A binder for this site on the Fe(3+)-transporting ATPase from Lactobacillaceae has to cover exposed aromatic side chains while accommodating the charged and polar groups among them, on a surface of helices and loops. Every complex here is a model, and every binding outcome is a prediction drawn from such models.

Target sequence: MSLVINQLSKRIDHHQTLDGISFEIGLGQIVGVVGRNGVGKTTLFRTINGQYLTDHGQVLVDGQEVVDQPEMRTQLCFIDPLANFFKGATIAQIQWYYQAAYPDFDNAEFAQLLDRYHLTSKQKLRHFSKGMFGLFTIILSVATQAPYLFLDEPLDGLDVLIRKNILGILIDEVATGNRSIVIASHNLAESEGVIDRALMLKHGRIVNDYQLEAMRRSARKVQLVYRDKQIPAVVKQLGHIVHVSGRVIVVVFEDYNAEVQAQLATTNPVFQEDLPLSLADLFMANLTDEADFELLS

Starting minibinder: DKTKKIVKKIFSILKSSSDEEDVDKALNLIKALLKSGDSDEVLKEIIRKFIFLHGEVLKDVFDIVLDFLEKNK

Predicted structure:
């Protein structure tokens, strides 16, 4: 089973918010969609899930279009945590809607997760903290049993314990190999350890697609110190400089092969040391203006 | 089936229209259909399609259905 996004395009208010987006997701993985707030992450999820009409392109599950296909609608789940819930609605009323829409809705699992996190069916959503609302959205999404879950900023603004609980639920759900989860985030630092793949969204396009395990093997973060404050041209040409302080340069090389190492050696650094590489370092290497630095905060 | 086609057309308006008057007319049609002799089939079709709605329109449809169910216990 695979989810295929093929040349997906969408205009919102005279703006080409999505411009020819293509990617494919199998089961059993957590995929991060990373981009600035306002870049189109929610628009992407709504368009994939058929909540927005596409201008161009297709969304396919096992080669079948999901738009206007009732039997295919239950393969995808996107519950907008702040826009789709009603202030006066109880958990029980929301459960009624979703169990009726998703034939495989697991009411026993829903009840167990609610009980584990001290939520009751009579509670109204208007009384929820941001953390409670985020956690409830995850519980509801999991209970639908849809193979492809879409979560918009599921960790944003939450305390460490709630974030750990959410990540634990997501890991358990993908560990079966029967589900995949797509997370939209402007900051993936909290989820870095659980994401298998990162898609960078910028100017309506996927500009990078990193398989994180492969990237950690090929990329290198290197600290260099030179006698002079000048940055060698080879370093600028081959790498992405992420920090400069006096004579100290920190650079990321996305493909740190033997040729790169040999050329770097010709610059005769006084000191050279490999540093730990993070997902934030990889995104920093691909950021080109100050506004993109919001992804690191 | 007539019910499926009517509800599909109403939801097309709800998803695509930025005109509040058209949206209000579509919401009123849902209310009218729920009062008709085919209310069970109308309800079934609404439930099948609500996952394609978002934002305020989703809330409005949700409220219409809850009000109908409470009045017809």
């Amino acid at each position: 089973m695979s989810l295929v996004i093929n040349q997906l395009s969408k205009r919102i208010d005279h703006h080409q918010t999505l411009d020819g987006i293509s990617f494919e997701i199998g089961l059993g993985q957590i995929v991060g969609v990373v981009g600035r707030n306002g870049v189109g992450k929610t628009t992407l999820f709504r368009t994939i899930n058929g909540q927005y009409l596409t201008d161009h392109g297709q969304v396919l599950v096992d080669g079948q279009e999901v738009v206007d296909q009732p039997e295919m609608r239950t393969q995808l789940c996107f519950i907008d945590p702040l826009a789709n819930f009603f202030k006066g609605a109880t958990i029980a009323q929301i459960q009624w809607y979703y169990q009726a829409a998703y034939p495989d809705f697991d009411n026993a699992e829903f009840a167990q997760l609610l009980d584990r996190y001290h939520l009751t069916s009579k509670q109204k959503l208007r009384h929820f903290s941001k953390g409670m609302f985020g956690l409830f959205t995850i519980i509801l999404s999991v209970a639908t049993q849809a193979p492809y879950l879409f979560l918009d900023e599921p960790l944003d603004g939450l305390d460490v314990l709630i974030r750990k609980n959410i990540l634990g639920i997501l890991i358990d759900e993908v560990a079966t190999g029967n589900r995949s989860i797509v997370i939209a985030s402007h900051n993936l630092a909290e989820s870095e350890g659980v994401i298998d793949r990162a898609l960078m969204l910028k100017h309506g396009r996927i500009v990078n697609d990193y398989q994180l395990e492969a990237m950690r093997r090929s990329a290198r973060k290197v600290q260099l110190v030179y006698r002079d404050k000048q940055i060698p041209a080879v370093v600028k040409q081959l790498g992405h400089i992420v920090h400069v302080s006096g004579r100290v340069i920190v650079v990321v090389f996305e493909d740190y092969n033997a040729e790169v190492q040999a050329q770097l050696a010709t610059t005769n650094p006084v000191f050279q040391e490999d540093l730990p590489l993070s997902l934030a370092d990889l995104f920093m290497a691909n950021l080109t203006d100050e506004a993109d630095f919001e992804l690191l905060s | 089936d007539k019910t499926k086609k009517i509800v599909k057309k109403i939801f097309s308006i709800l998803k695509s229209s930025s005109d509040e008057e058209d949206v209000d007319k579509a919401l009123n049609l849902i209310k009218a259909l729920l009062k008709s002799g085919d209310s069970d089939e109308v309800l079934k079709e609404i439930i099948r399609k609500f996952i394609f709605l978002h934002g305020e329109v989703l809330k409005d449809v949700f409220d219409i259905v809850l009000d109908f169910l409470e009045k017809n216990k």

Mutations are always in the binder, and each round is made on the running best and compared with it. At the start, binder helices 3 and 4 meet the target's W96 and Y97, while K15 and the stretch from I51 to H54 lie near target G50, Q51 and R73.

Round 1 makes R48→W + L53→Q. R48 has no stable target contact, and binder L53 only grazes target Q51. The variant is expected to be a much weaker binder. It cannot be placed reliably on the target, so the cause is unresolved and both mutations are dropped.

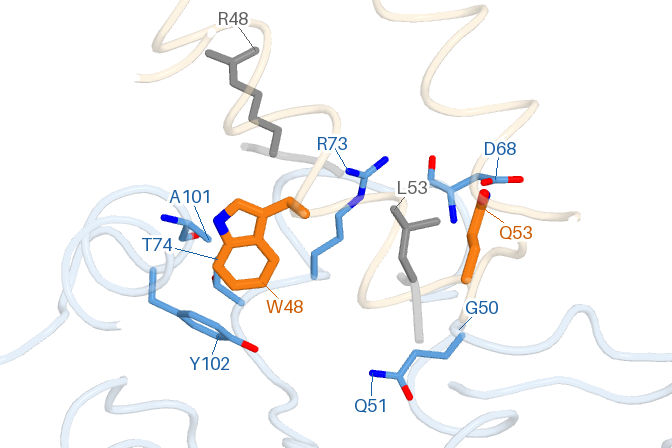
R48→W + L53→Q laid onto the earlier pose near target Q51, D68 and R73, with old side chains gray, new ones orange and target residues blue. Dashes in these pictures mark polar contacts in a single prediction; some don't hold up in repeat predictions, and the text doesn't count them.

Round 2 tests K49→T + F52→M. K49 has no lasting partner, whereas F52 rests against target G50 and R73. The pair underperforms in silico and is discarded. No dependable pose emerges; losing the ring is a plausible cause, though the mutations are not separated.

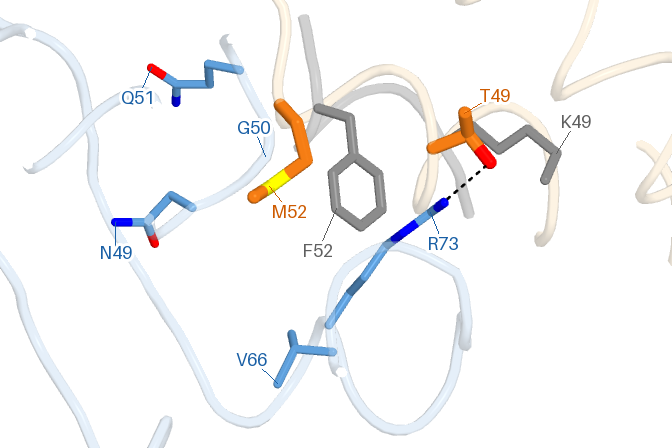
K49→T + F52→M near target N49, G50 and R73.

In round 3, H54→I replaces a loop residue touching target R46, Q51 and Y52. The calculation disfavors it, and H54 stays. The binding mode becomes uncertain, perhaps because a branched hydrocarbon suits this polar pocket less well than an imidazole.

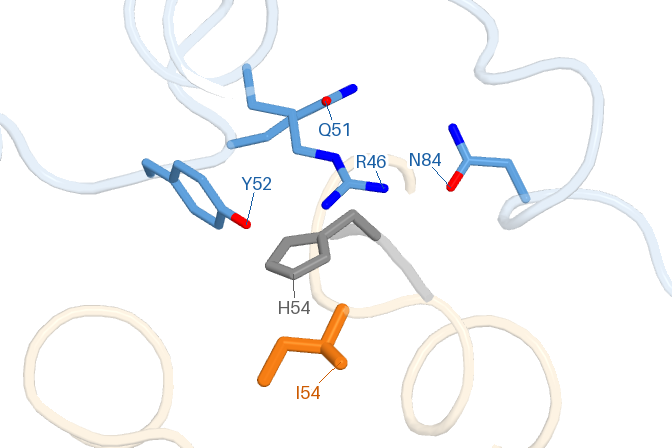
H54→I laid onto the earlier pose beside target R46, Q51 and Y52.

Round 4 applies K49→W to a helix 3 position without a stable contact. The modelled interaction gets stronger, and this becomes the running best. W49 lies against target D68 and P70, and its broad indole probably helps by covering the proline ring.

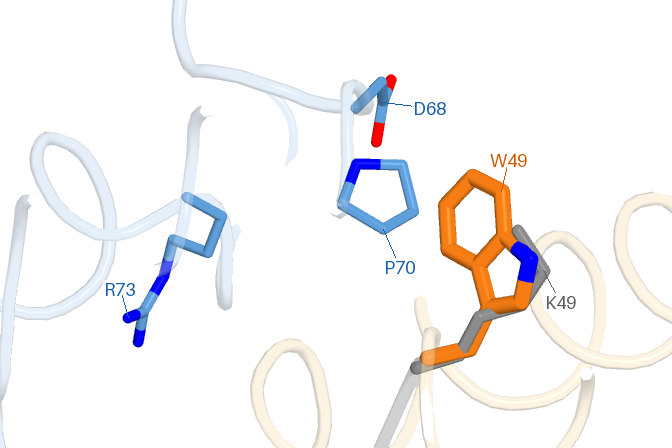
K49→W with target D68, P70 and R73.

Round 5 tries I51→H, where isoleucine touches target R73 and Y102 and forms a backbone hydrogen bond to R73. Predicted binding is about the same, so the mutation is not kept. Histidine preserves those contacts, reaches target A101 and adds a backbone hydrogen bond to Q51, possibly offset by the cost of burying a polar ring.

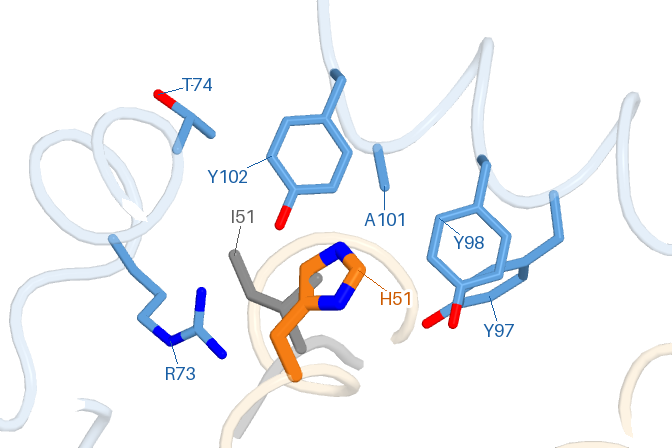
I51→H among target R73, A101 and Y102.

Round 6 combines E56→D + E70→K, at helix 4 positions that brush target F85 and Q93, respectively. The calculation is indifferent, and neither is adopted. Both contacts remain marginal, which may explain why even a charge reversal passes unnoticed.

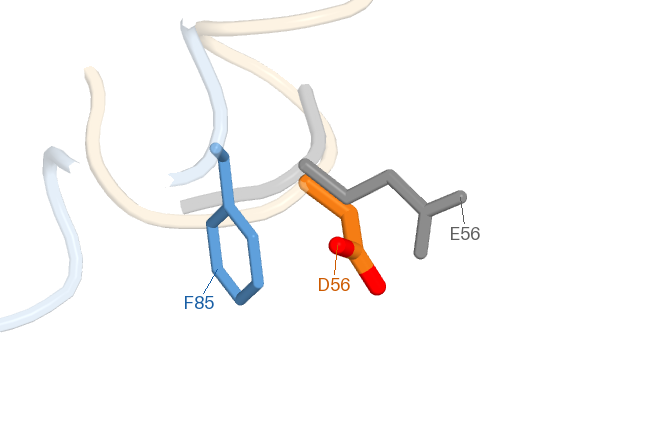
E56→D beside target F85.

Round 7 introduces F52→L. The phenylalanine now touches target G50, D68, P70 and R73. The mutation is computed to be strongly unfavorable and is rejected. Leucine retains only G50 and R73, while binder I51 loses its backbone hydrogen bond to R73 and F62 loses target I94. A flat ring seems to span this patch as an aliphatic chain cannot, consistent with round 2.

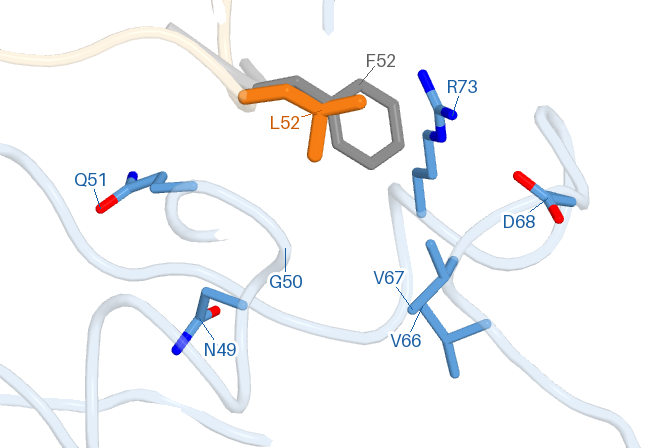
F52→L with target G50, D68 and R73.

Round 8 makes I47→R + L58→F + V65→W. I47 contacts target W96 and A100, L58 contacts F86 and Y97, and V65 contacts W96. The modelled interaction hardly changes, and the running best stands. R47 hydrogen-bonds to the W96 backbone, and both R47 and W65 reach Y97, but F58 loses Y97 and binder F62 loses I94. Gains and losses may cancel.

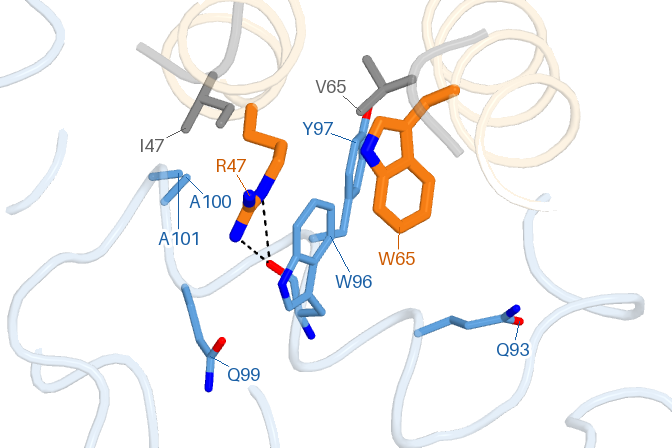
I47→R + V65→W near target W96, Y97 and A100.

Round 9 pairs R48→K + F50→M. R48 by now touches target P70 and forms a salt bridge with E71, while F50 meets Y97 through packing and a backbone hydrogen bond. The variant outperforms in silico, and both mutations are carried forward. K48 preserves the arginine's contacts, and M50 still touches Y97 without the hydrogen bond. Binder I47 now reaches Y97, I51 gains a backbone hydrogen bond to it, and F52 reaches V67, although F62 leaves F86. Flexible methionine may let helix 3 settle better, but neither mutation is tested alone.

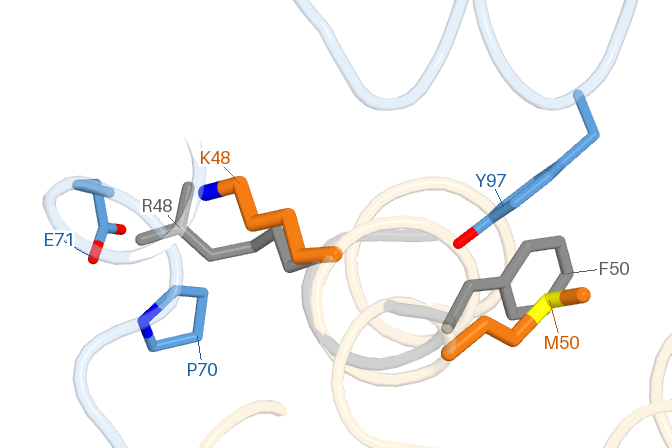
R48→K + F50→M with target P70, E71 and Y97.

Round 10 tests L66→Y, where leucine sits against target Q93. The result is expected to be a weaker binder, so L66 remains. Tyrosine touches the same residue, and the contacts do not explain the decline.

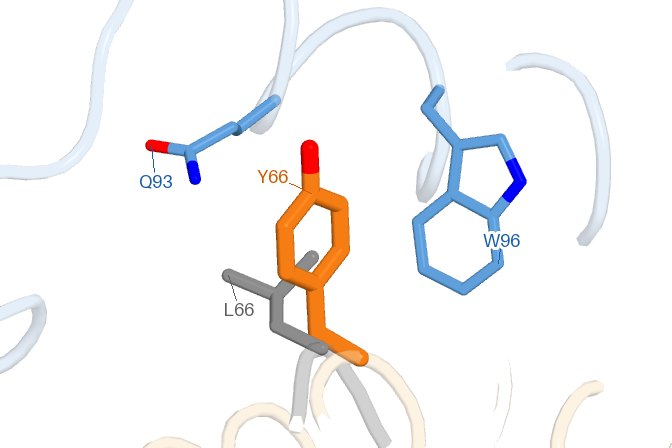
L66→Y near target Q93 and W96.

Round 11 makes K15→R + L53→R + L66→A. K15 hydrogen-bonds to the target G50 backbone, touches Q51 and forms a salt bridge with D68; binder L53 skims Q51, and L66 meets Q93. The modelled interaction gets much weaker, and the set is dropped. R15 keeps the salt bridge and touches target L53 but loses the hydrogen bond, R53 remains peripheral, and A66 has no stable partner. The pose shifts, bringing binder I51 to Y98 and F52 to Y102 but breaking the K48 salt bridge and the I51 hydrogen bond to R73. These lost polar anchors probably matter, though no single mutation can be blamed.

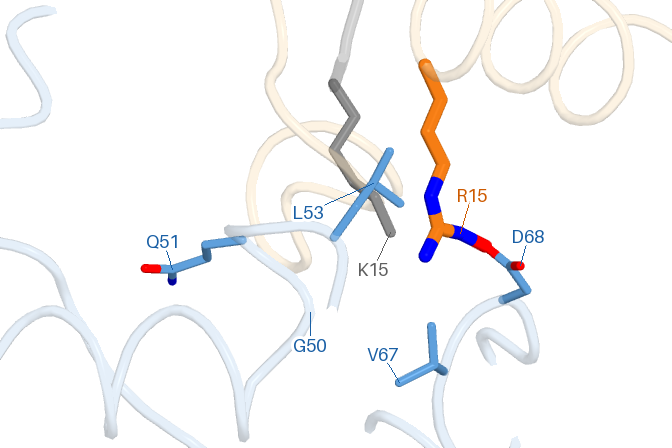
K15→R near target G50, L53 and D68.

In round 12, V65→I enlarges a side chain lying against target W96. Predicted affinity is essentially level, and valine is retained. Isoleucine makes the same contact, suggesting, with round 8, that extra bulk here adds little.

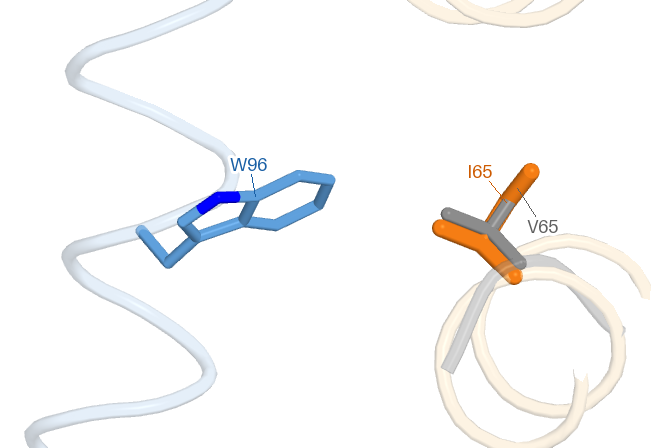
V65→I against target W96.

Round 13 applies D63→N to a residue touching target F86. The variant performs comparably in silico and is not taken up. N63 keeps that contact, so the charge seems dispensable, even though binder I51 loses its hydrogen bond to R73 and F52 loses V67.

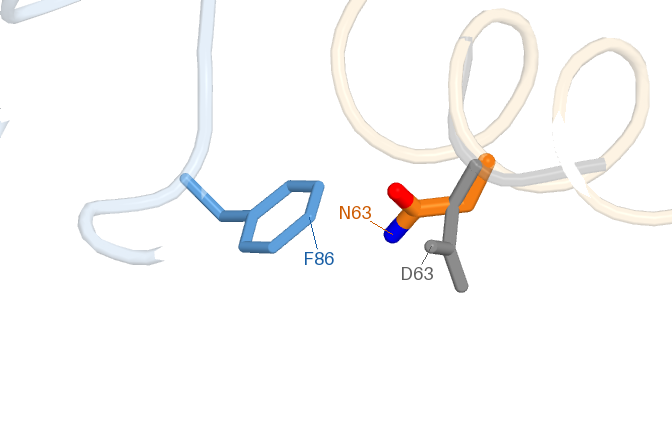
D63→N beside target F86.

Round 14 combines S16→Q + I51→L + L58→F. S16 is at the fringe of target L53; I51 touches R73, T74 and Y102, with backbone hydrogen bonds to R73 and Y97; L58 touches N84. The set is computed to be favorable and becomes the running best. Q16 rests on target L53, L51 keeps both hydrogen bonds while trading T74 for Y97 and A101, and F58 adds F85 and Y97. Binder I47 also gains a backbone hydrogen bond to Y97. Fuller burial of Y97 is a likely reason, but credit is unassigned, and L58→F was also in the neutral round 8.

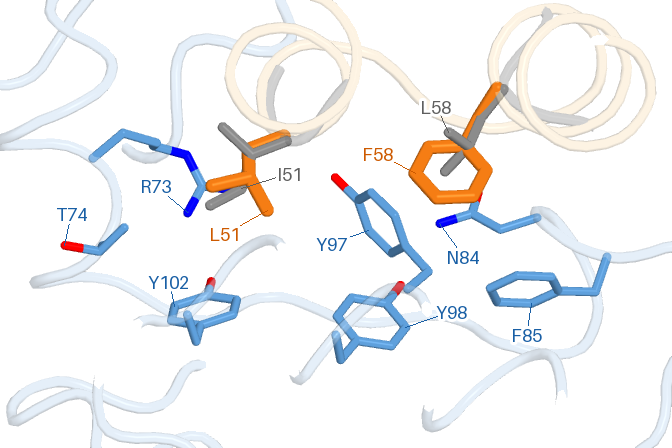
I51→L + L58→F among target R73, F85, Y97 and Y102.

Round 15 tries K59→F, where lysine runs along target N84, F85 and F86. The calculation shows no clear preference, so K59 stays. F59 exchanges N84 for L82, while binder G55 and F58 also lose N84 and L51 loses its packing against Y97. These losses may cancel the new hydrophobic contact.

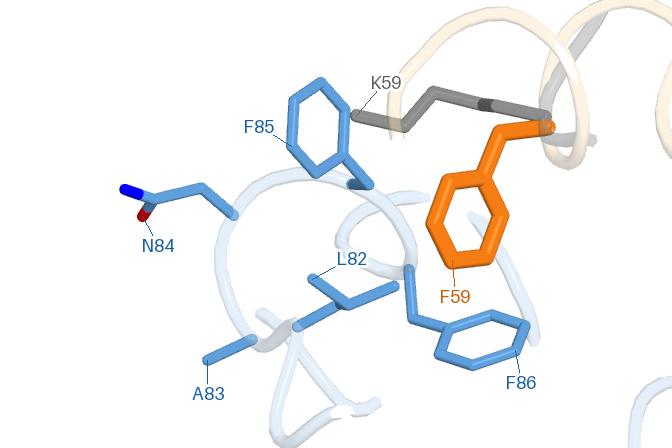
K59→F with target L82, N84, F85 and F86.

Round 16 makes L51→Y + F52→H + K59→P. L51 sits among target R73, Y97, A101 and Y102, F52 spans G50, V67 to P70 and R73, and K59 lines N84 to F86. The calculation strongly disfavors the set, which is rejected. Y51 leaves A101 and Y102 and hydrogen-bonds to target N49 and the F78 backbone, and H52 keeps only G50 and P70. Binder P59, G55 and F58 all lose N84, and H54 loses R46. Reduced coverage at 52 fits the earlier rounds, although the bulky tyrosine or a proline in helix 4 could also contribute.

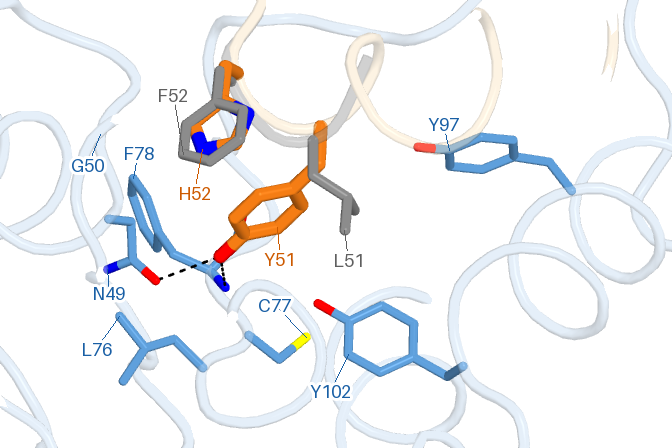
L51→Y + F52→H near target N49, G50, F78 and Y97.

The overall best is the round 14 design, carrying S16→Q + R48→K + K49→W + F50→M + I51→L + L58→F. It is expected to be a much stronger binder than the start, and its interface is modelled with confidence.

Final minibinder: DKTKKIVKKIFSILKQSSDEEDVDKALNLIKALLKSGDSDEVLKEIIKWMLFLHGEVFKDVFDIVLDFLEKNK

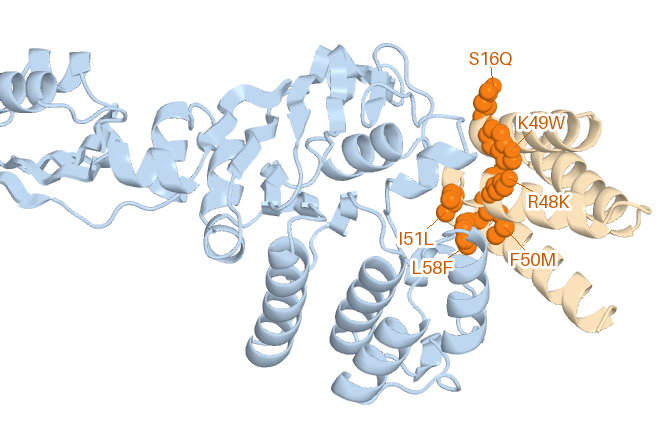
The whole final complex, with the target pale blue, the binder pale orange and side chains that differ from the start as orange spheres.

For this target, the predictions favor aromatic rings on binder helix 3: tryptophan at 49 over target P70, and phenylalanine at 52 between G50 and R73. They also favor a hydrophobic collar around target Y97, supplied by binder I47, M50, L51, F58 and F62, although the individual shares are unresolved. The preferred polar contacts are binder H54 beside target R46, Q51 and Y52, K15 at the G50 backbone and D68, and a positive side chain at 48 facing E71. Binder positions 56, 63, 65 and 70 tolerate the mutations tried, as does 59 with phenylalanine.

The calculations argue against leucine at 52, isoleucine at 54 and tyrosine at 66. Methionine or histidine at 52, polar replacements for binder L53, tryptophan at 48, arginine at 15, tyrosine at 51 and proline at 59 also warrant caution, though each appears only within a disfavored combination.